# Substitutions in a minibinder against a MarR family regulator

The target was a DNA-binding transcriptional regulator of the MarR family from Halopseudomonas.

Target sequence: MVQTIRDANLPLPGTHVRILKAVCYVQACTARRIAQRMRRDKAQITRVLNDLLEAGLISKACNPADKRSHLLHPTPAGEAMMQRIQELEQQTLTRMTCDLTQAEVEHFIRIAWHMTQNLEGDLPPDS

Starting binder sequence: GKSSKKSKLSSKFLRLLIKLLRYIRKIVKKKKLSRKQAIEMTLKAVLNILLMLADGEDDEEEVKDIAYDVAYDVDKDDDEELEEIFDEVSQ

Structure prediction before any mutation:
Amino acid sequence: MVQTIRDANLPLPGTHVRILKAVCYVQACTARRIAQRMRRDKAQITRVLNDLLEAGLISKACNPADKRSHLLHPTPAGEAMMQRIQELEQQTLTRMTCDLTQAEVEHFIRIAWHMTQNLEGDLPPDS
Amino acid sequence: GKSSKKSKLSSKFLRLLIKLLRYIRKIVKKKKLSRKQAIEMTLKAVLNILLMLADGEDDEEEVKDIAYDVAYDVDKDDDEELEEIFDEVSQ
Repeated sequence: MVQTIRDANLPLPGTHVRILKAVCYVQACTARRIAQRMRRDKAQITRVLNDLLEAGLISKACNPADKRSHLLHPTPAGEAMMQRIQELEQQTLTRMTCDLTQAEVEHFIRIAWHMTQNLEGDLPPDS
Repeated sequence: GKSSKKSKLSSKFLRLLIKLLRYIRKIVKKKKLSRKQAIEMTLKAVLNILLMLADGEDDEEEVKDIAYDVAYDVDKDDDEELEEIFDEVSQ
């Protein structure tokens, strides 16, 4: 796992990418705060965080507000990985909309939102 | 048959997309995001569902993770409002 993260462009799906994003974006980030926000088992979150620590993508610091927890921060390598993930995502979005006009993309979005509005709460019986 | 398998996949895509768009619509409204930001979030949502289905996954729990990620990519503000939104949609 750790070696794979460092040596390859990982697919976007996966808890490791999502937890790295959380560490980058959440102020005063702790393992507890990540587990609460993601509504996931704390043991699973802790295991992924340890993988990220061992890969050198995040670091721990003392939490002056609560000595029982640690603040999580991205390292420079973690920030670079995040930028590469965002660039890959942008390239894929560009490829997805290749040969579509802006108006066509906007019409698709409007239709999808309209269908969601019609289904407020439930799917139609004839899906 | 192959027709039956394609029909199941299309139904999964639509179901997951609709669930994800409920989070995105609430986020756009609560944070008063621009039309450009809403389009960007929606396209990222479509991408993430397609990638999840290509990997053979159908984990509805990941829909919430995707909504979290997409919101942070578009609006990097600190996020107590997102927790409120997720609680509202989960009910």

All structures were modeled, and every effect on binding is a prediction rather than a measurement.

## R25M and D65S

In the starting binder, R25 on helix 1 lay against the target's W113, T116 and Q117 and formed a salt bridge with E120. Binder D65, on helix 3, touched target R18 and M38 and paired with R40.

Together, R25M and D65S were predicted to be helpful, and both were carried forward. M25 kept the contacts with W113, T116 and Q117, while S65 touched only M38. The gain came despite the loss of both salt bridges, perhaps because methionine suited the tryptophan surface or serine was easier to bury than aspartate.

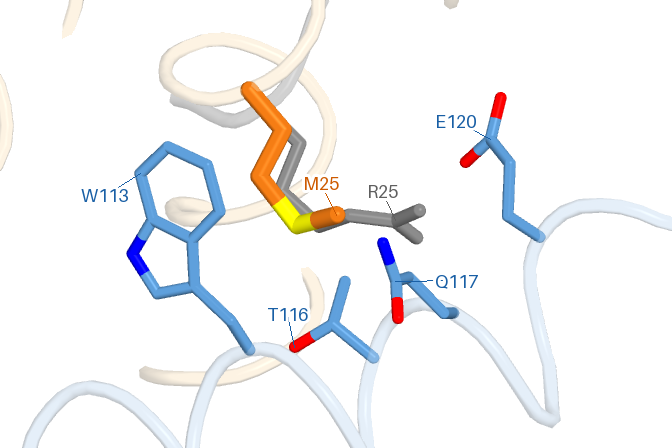
Binder R25M beside target W113, T116, Q117 and E120, with the old side chain gray, the new one orange and target residues blue. Only one of the repeated predictions is pictured each time, with dashes for its possible hydrogen bonds; the discussion ignores those that don't recur across predictions.

## D55Y and E62L

Binder D55, on helix 2, had no lasting contact with the target, whereas E62 on helix 3 formed salt bridges with target R18 and R40.

This candidate was predicted to be neutral and was not kept. Y55 reached target V2, and L62 rested against R18 without either salt bridge. New nonpolar contact may have offset the lost charge pairs, or neither change mattered much.

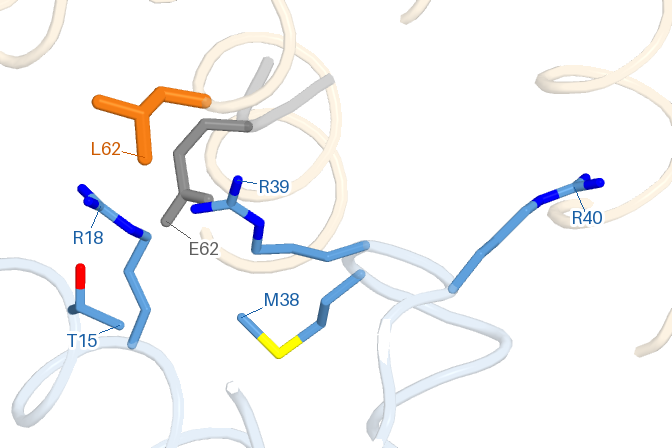
Binder E62L near target R18, M38 and R40.

## K64Y, Y68F and D73E

All three substitutions fell on helix 3. Binder K64 sat near the like-charged target R39, and Y68 touched R37. Binder D73 paired with target K21 and hydrogen-bonded to Y25, close to the acidic E89.

The candidate was far superior by the score and became the best design so far. Y64 lay along target R37, M38 and R39, F68 stayed on R37, and E73 kept its polar bonds while also packing against Y25. Replacing a repelled lysine with a ring that could lie against arginines was a plausible benefit, though no substitution was tested separately.

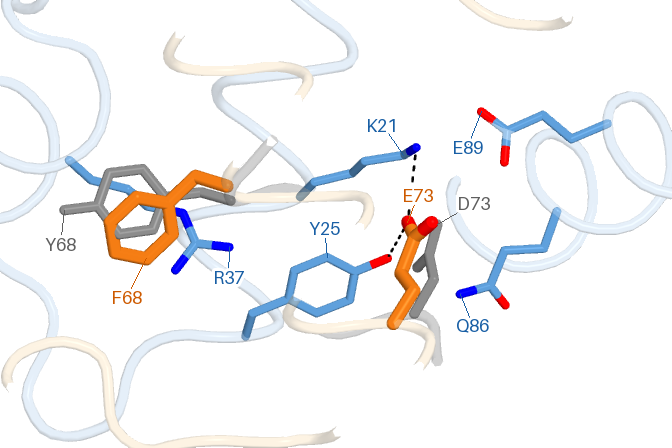
Binder D73E and Y68F with target K21, Y25, R37 and E89.

## L14F and F68E

Binder L14, on helix 1, touched target M115, and binder F68 rested against target R37.

The pair was expected to hurt badly and was dropped. F14 lost its hold on M115, while E68 still touched R37 and gained a salt bridge to it. The new charge pair evidently could not make up for a poorer fit at position 14, the missing ring at 68, or both.

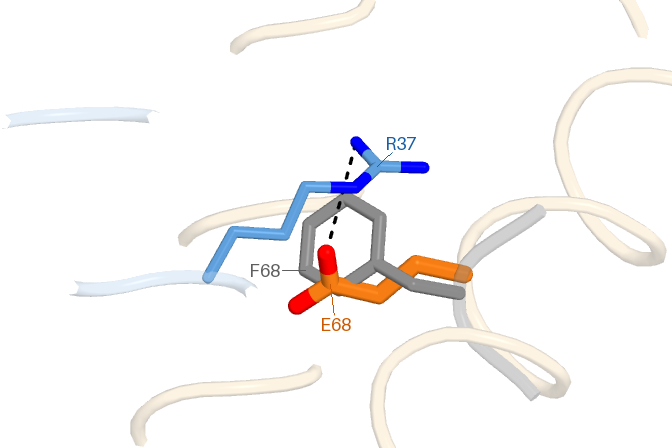
Binder F68E beside target R37.

## E57D

Binder E57, in the loop between helices 2 and 3, formed a salt bridge with target R18.

Shortening it was predicted to be beneficial, and E57D joined the best design so far. D57 kept the bridge. Elsewhere, binder D55 gained a hydrogen bond to the backbone of target G14, D69 met Y25 and E80 paired with R33, although some other contacts disappeared. The shorter acid may have seated the loop more favorably.

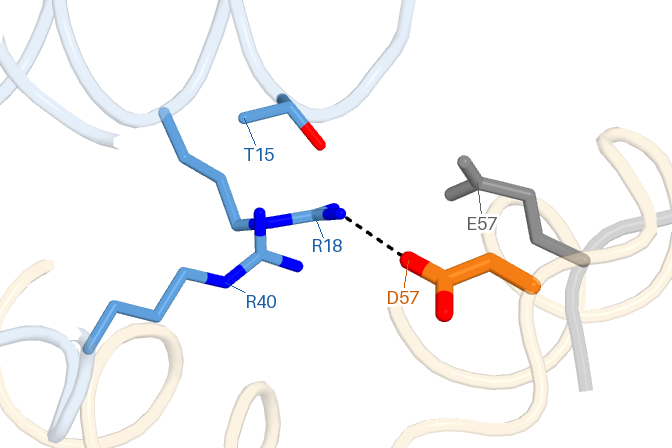
Binder E57D near target T15, R18 and R40.

## Y72K

Binder Y72, on helix 3, lay against target Y25.

Lysine here was predicted to be strongly deleterious and was rejected. K72 still touched Y25, but the binder lost its hydrogen bond to target G14 and its D79 salt bridge to R37. A flexible, positive side chain was probably a poor replacement for an aromatic partner on this arginine-rich face.

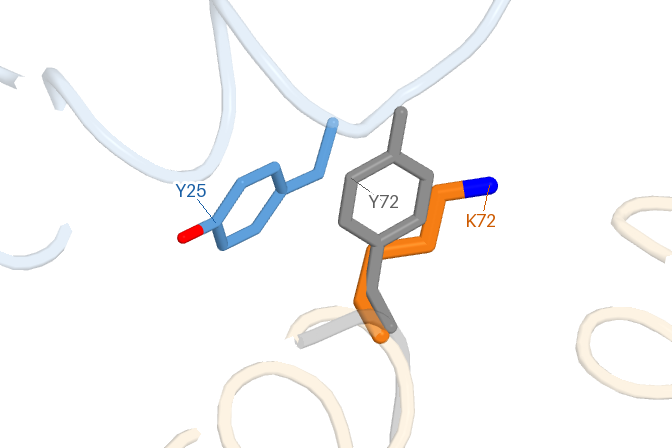
Binder Y72K beside target Y25.

## L43V, V46Y and E62M

On binder helix 2, L43 touched target V105 and I109, and V46 touched M96 and F108. Binder E62 bridged target R18 and R40.

This candidate was far inferior by the score and was set aside. V43 reached only I109, Y46 stayed against M96 and F108, and M62 touched R18 and M38 without salt bridges. Since losing those bridges had been tolerated in the E62L candidate, suspicion fell on the resized side chains in the hydrophobic patch.

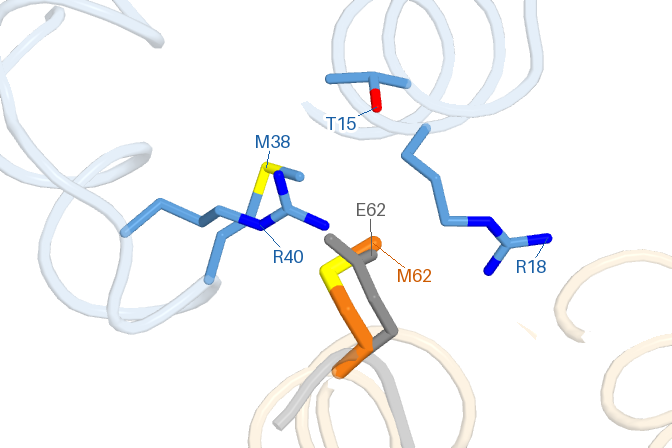
Binder E62M near target R18, M38 and R40.

## K29R, E61G and Y72K

Binder K29, on helix 1, made no regular target contact. On helix 3, E61 paired with target R39 and Y72 rested on Y25.

The combination was predicted to be harmful and was not adopted. R29 gained a salt bridge to target E120, G61 only grazed R37 through R39, and K72 hydrogen-bonded to the backbone of Y25. Given its earlier result alone, Y72K was the likeliest liability.

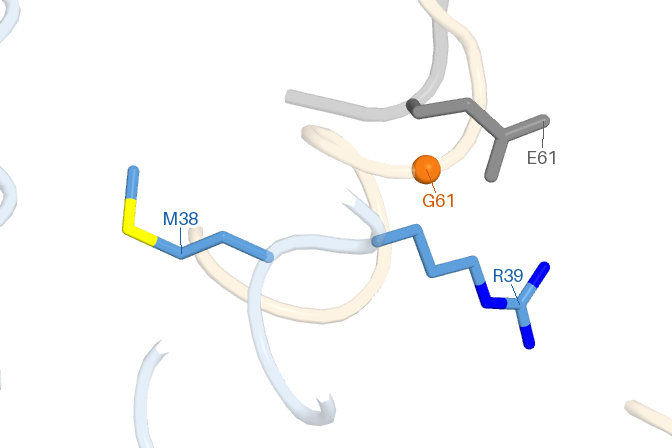
Binder E61G near target M38 and R39.

## K44M

Binder K44, on helix 2, only brushed target L93.

Methionine was expected to hurt considerably, so lysine stayed. M44 made equally little contact with L93, and distant salt bridges shifted, with those from binder D69 to target R37 and from E80 to R33 lost. The local contacts did not explain so large an effect.

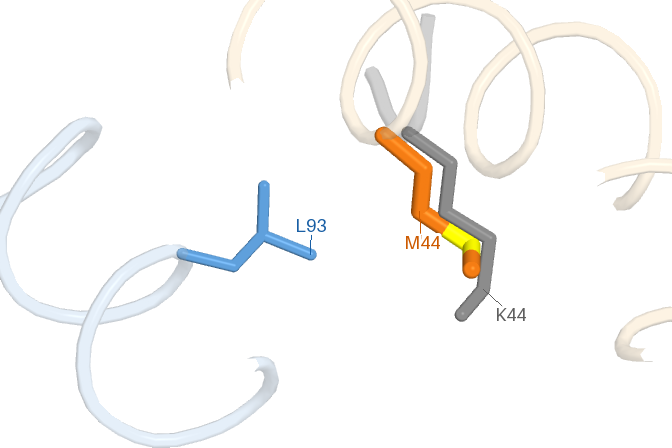
Binder K44M beside target L93.

## Y64K, E73D and D79E

Binder Y64 lay on target R37 and R39, and E73 engaged K21 and Y25. Binder D79, on helix 4, paired with target R37.

The three were predicted to be very harmful and were discarded. K64 again faced the positive R39, D73 kept its polar bonds but stopped packing against Y25, and E79 moved to V26 and R33. Two substitutions reversed parts of an earlier large gain, supporting the value of Y64, E73 or both.

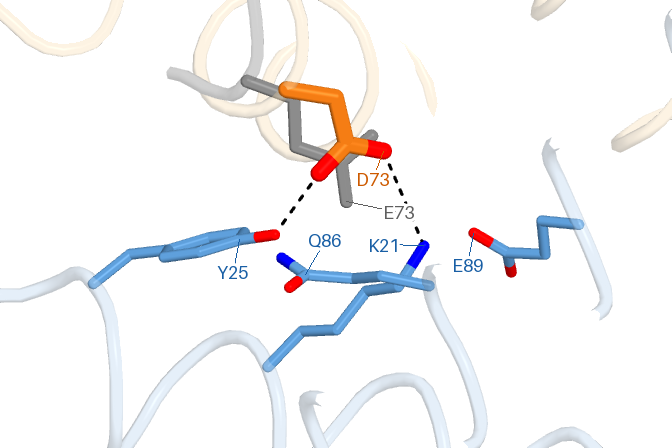
Binder E73D with target K21, Y25 and E89.

## E40N and I66V

Binder E40, on helix 2, had no persistent target contact, and I66 on helix 3 just grazed target R18.

The candidate was inferior by the score and went no further. N40 and V66 were as detached from the target as their predecessors. Direct contacts offered little explanation, though the binder's own packing or helix stability might have suffered.

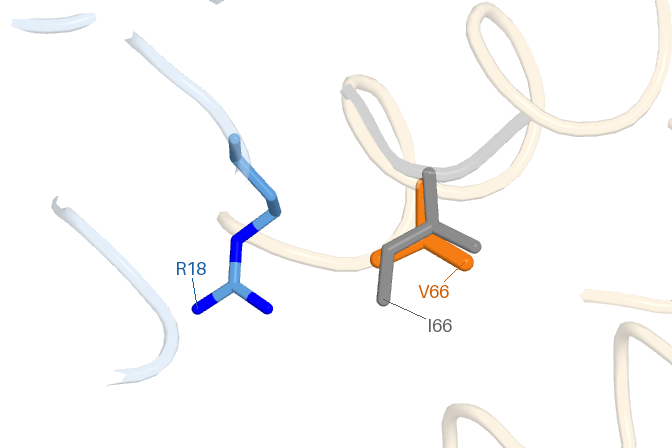
Binder I66V near target R18.

## V46I and E80R

Binder V46 sat against target M96 and F108, while E80 on helix 4 paired with target R33.

These substitutions were predicted to be deleterious and were not retained. I46 kept both neighbors, but R80 no longer engaged the target. Reversing a charge near R33 was a plausible cost, although crowding at position 46 could not be excluded.

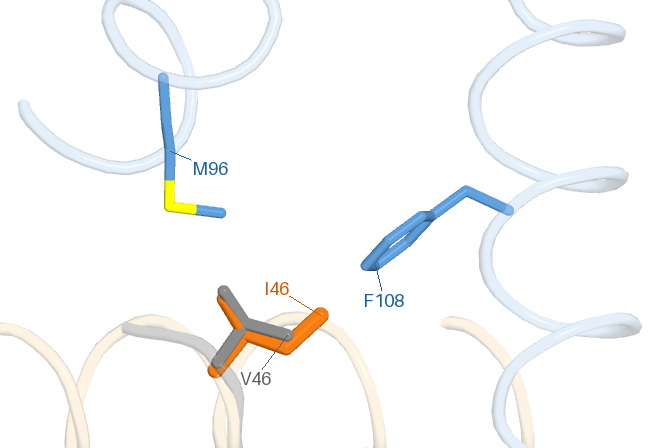
Binder V46I against target M96 and F108.

## E61D, Y64R and Y72K

Binder E61 formed a salt bridge with target R39, Y64 covered R37 and R39, and Y72 touched Y25.

A large loss by the score ruled this candidate out. D61 touched R39 without the bridge, R64 put a positive charge beside R39, and K72 remained on Y25. Y72K could have sufficed, but arginine at 64 appeared to share lysine's problem of repulsion.

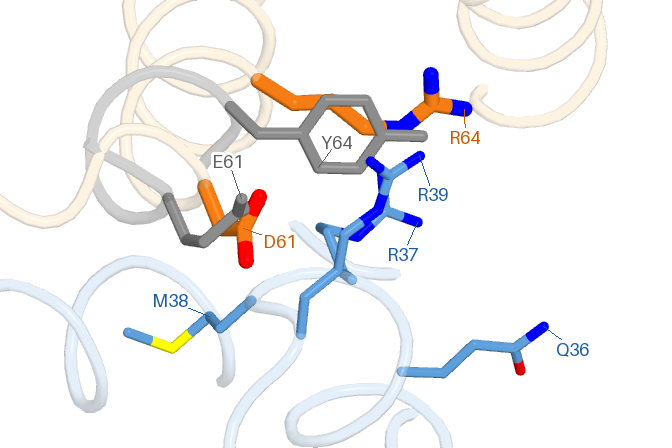
Binder Y64R and E61D near target R37, M38 and R39.

## E61G

Binder E61 both touched target R39 and paired with its charge.

On its own, glycine was predicted to be harmless, but it offered no gain and was not kept. G61 made only faint contact with target M38, and the binder's E80 bridge to R33 also vanished. Both salt bridges therefore seemed dispensable, perhaps because water competes well for exposed charges.

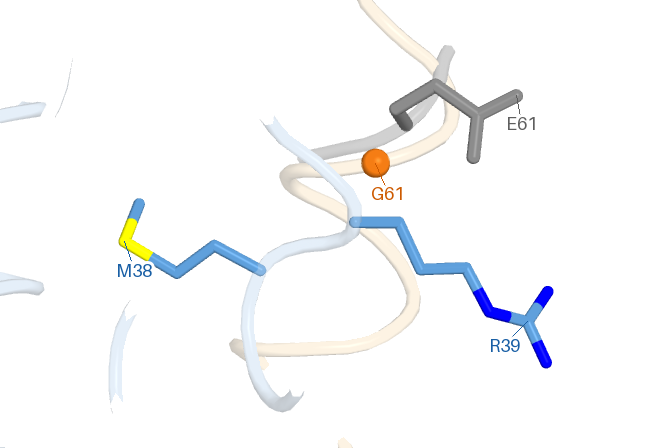
Binder E61G beside target M38 and R39.

## I18F and E62S

Binder I18, on helix 1, touched target T116 and L119, and binder E62 paired with target R18 and R40.

The candidate was about level by the score, leaving the best design so far unchanged. F18 added contact with target M115, and S62 hydrogen-bonded to both arginines. Position 18 seemed to have room for a ring, and position 62 again seemed not to need a charge, though opposing effects could have canceled.

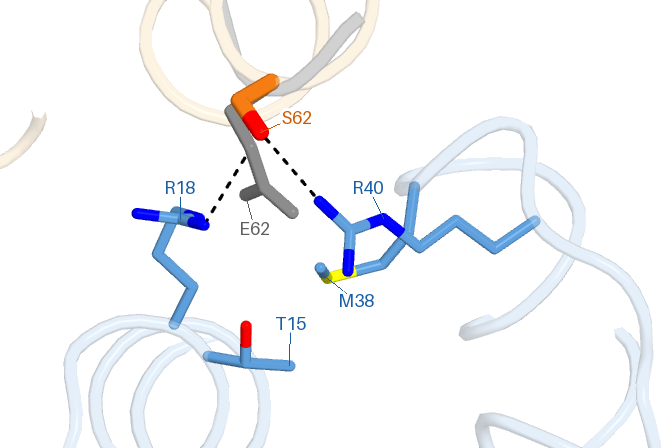
Binder E62S near target R18 and R40.

## K29R and A38K

Binder K29 had no settled target partner, while A38 on helix 2 sat against target W113.

This pair was predicted to be severely deleterious and was rejected. The complex could not be modeled with confidence, so no new contacts could be assigned. A long, charged side chain may have fitted poorly where alanine met the tryptophan.

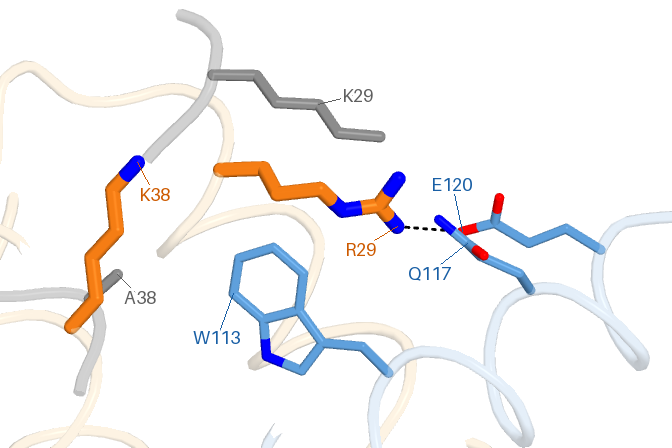
Binder K29R and A38K with target W113, Q117 and E120.

## A38V, E73V and D79T

Binder A38 touched target W113, E73 bonded to K21 and Y25, and D79 paired with R37.

The candidate was expected to hurt greatly and was dropped. V38 barely met target I109 and W113, V73 lost contact, and T79 hydrogen-bonded to Q27. Binder helix 1 also lost contacts with target W113, T116 and L119. The branched valine at 38 may have disturbed that packing, but removing two acids could also have been costly.

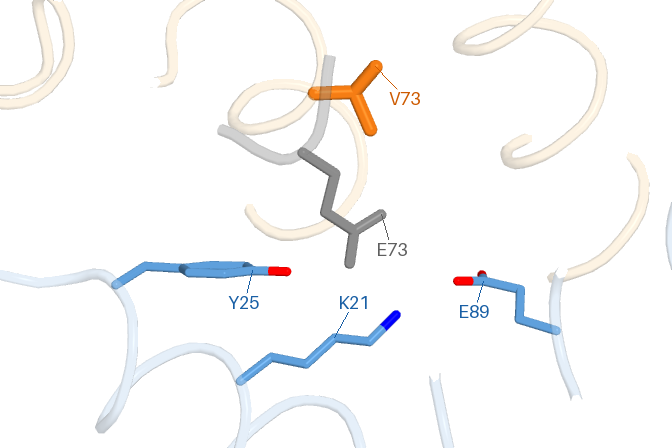
Binder E73V near target K21, Y25 and E89.

## A38K and E62S

Binder A38 rested on target W113, and binder E62 bridged target R18 and R40.

Far inferior by the score, this candidate was also discarded. K38 still touched W113 and S62 hydrogen-bonded to both arginines, while binder M25 lost target Q117. Because E62S had been tolerated alongside I18F, A38K was the more probable cause.

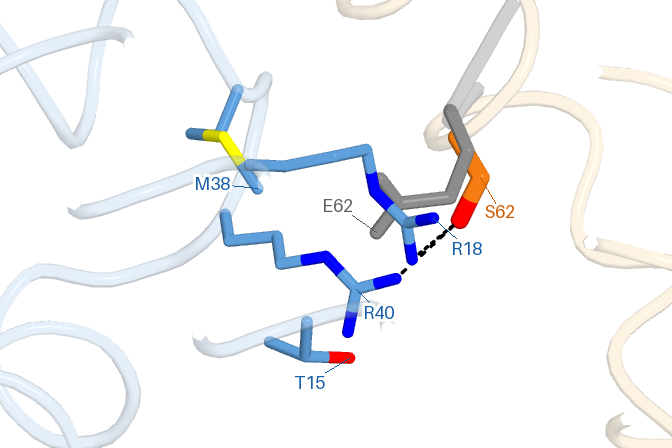
Binder E62S with target R18, M38 and R40.

## The final design

The best design overall was the one reached with E57D, carrying R25M, E57D, K64Y, D65S, Y68F and D73E. It was predicted to be far superior to the start, with a confidently modeled interface.

Final binder sequence: GKSSKKSKLSSKFLRLLIKLLRYIMKIVKKKKLSRKQAIEMTLKAVLNILLMLADGDDDEEEVYSIAFDVAYEVDKDDDEELEEIFDEVSQ

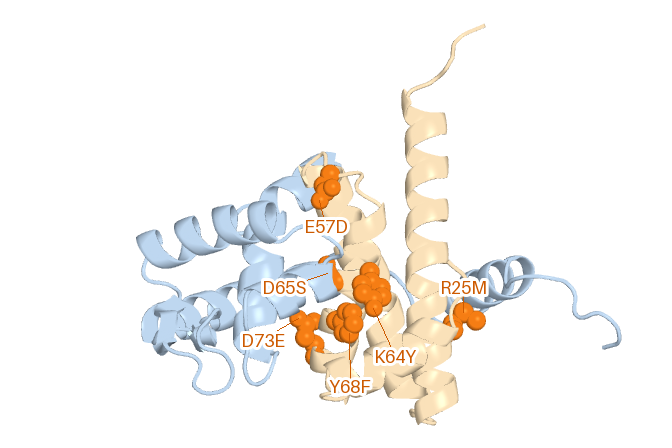
The whole final complex, with the target pale blue, the binder pale orange and the side chains that differ from the start as orange spheres.

## What the predictions favored against this target

One part of the modeled interface was largely hydrophobic. Binder L14, I18, L21, M25 and V28 covered the target helix from A112 to L119, while I39, L43, V46 and L47 met the surface around L93, M96, F108 and I109. Binder A38 and T42 sat at target W113, with T42 hydrogen-bonding to it. The predictions favored keeping these nonpolar side chains near their existing sizes, especially alanine at 38, although phenylalanine at 18 appeared tolerable.

The other part was mostly basic, and there the predictions favored aromatic rings alongside selected acids. The preferred binder had Y64 and F68 against target R37 and R39, Y72 against Y25, D57 at R18, and E73 at K21 and Y25. Only D57 and Y72 were supported by single substitutions, as was K44, for reasons that remained unclear.

The changes to avoid were positive charges at binder positions 64, 72 and probably 80, and larger side chains at 38. Salt bridges alone were a poor guide: those at 61 and 62 seemed expendable, and new ones at 29 and 68 did not rescue their candidates.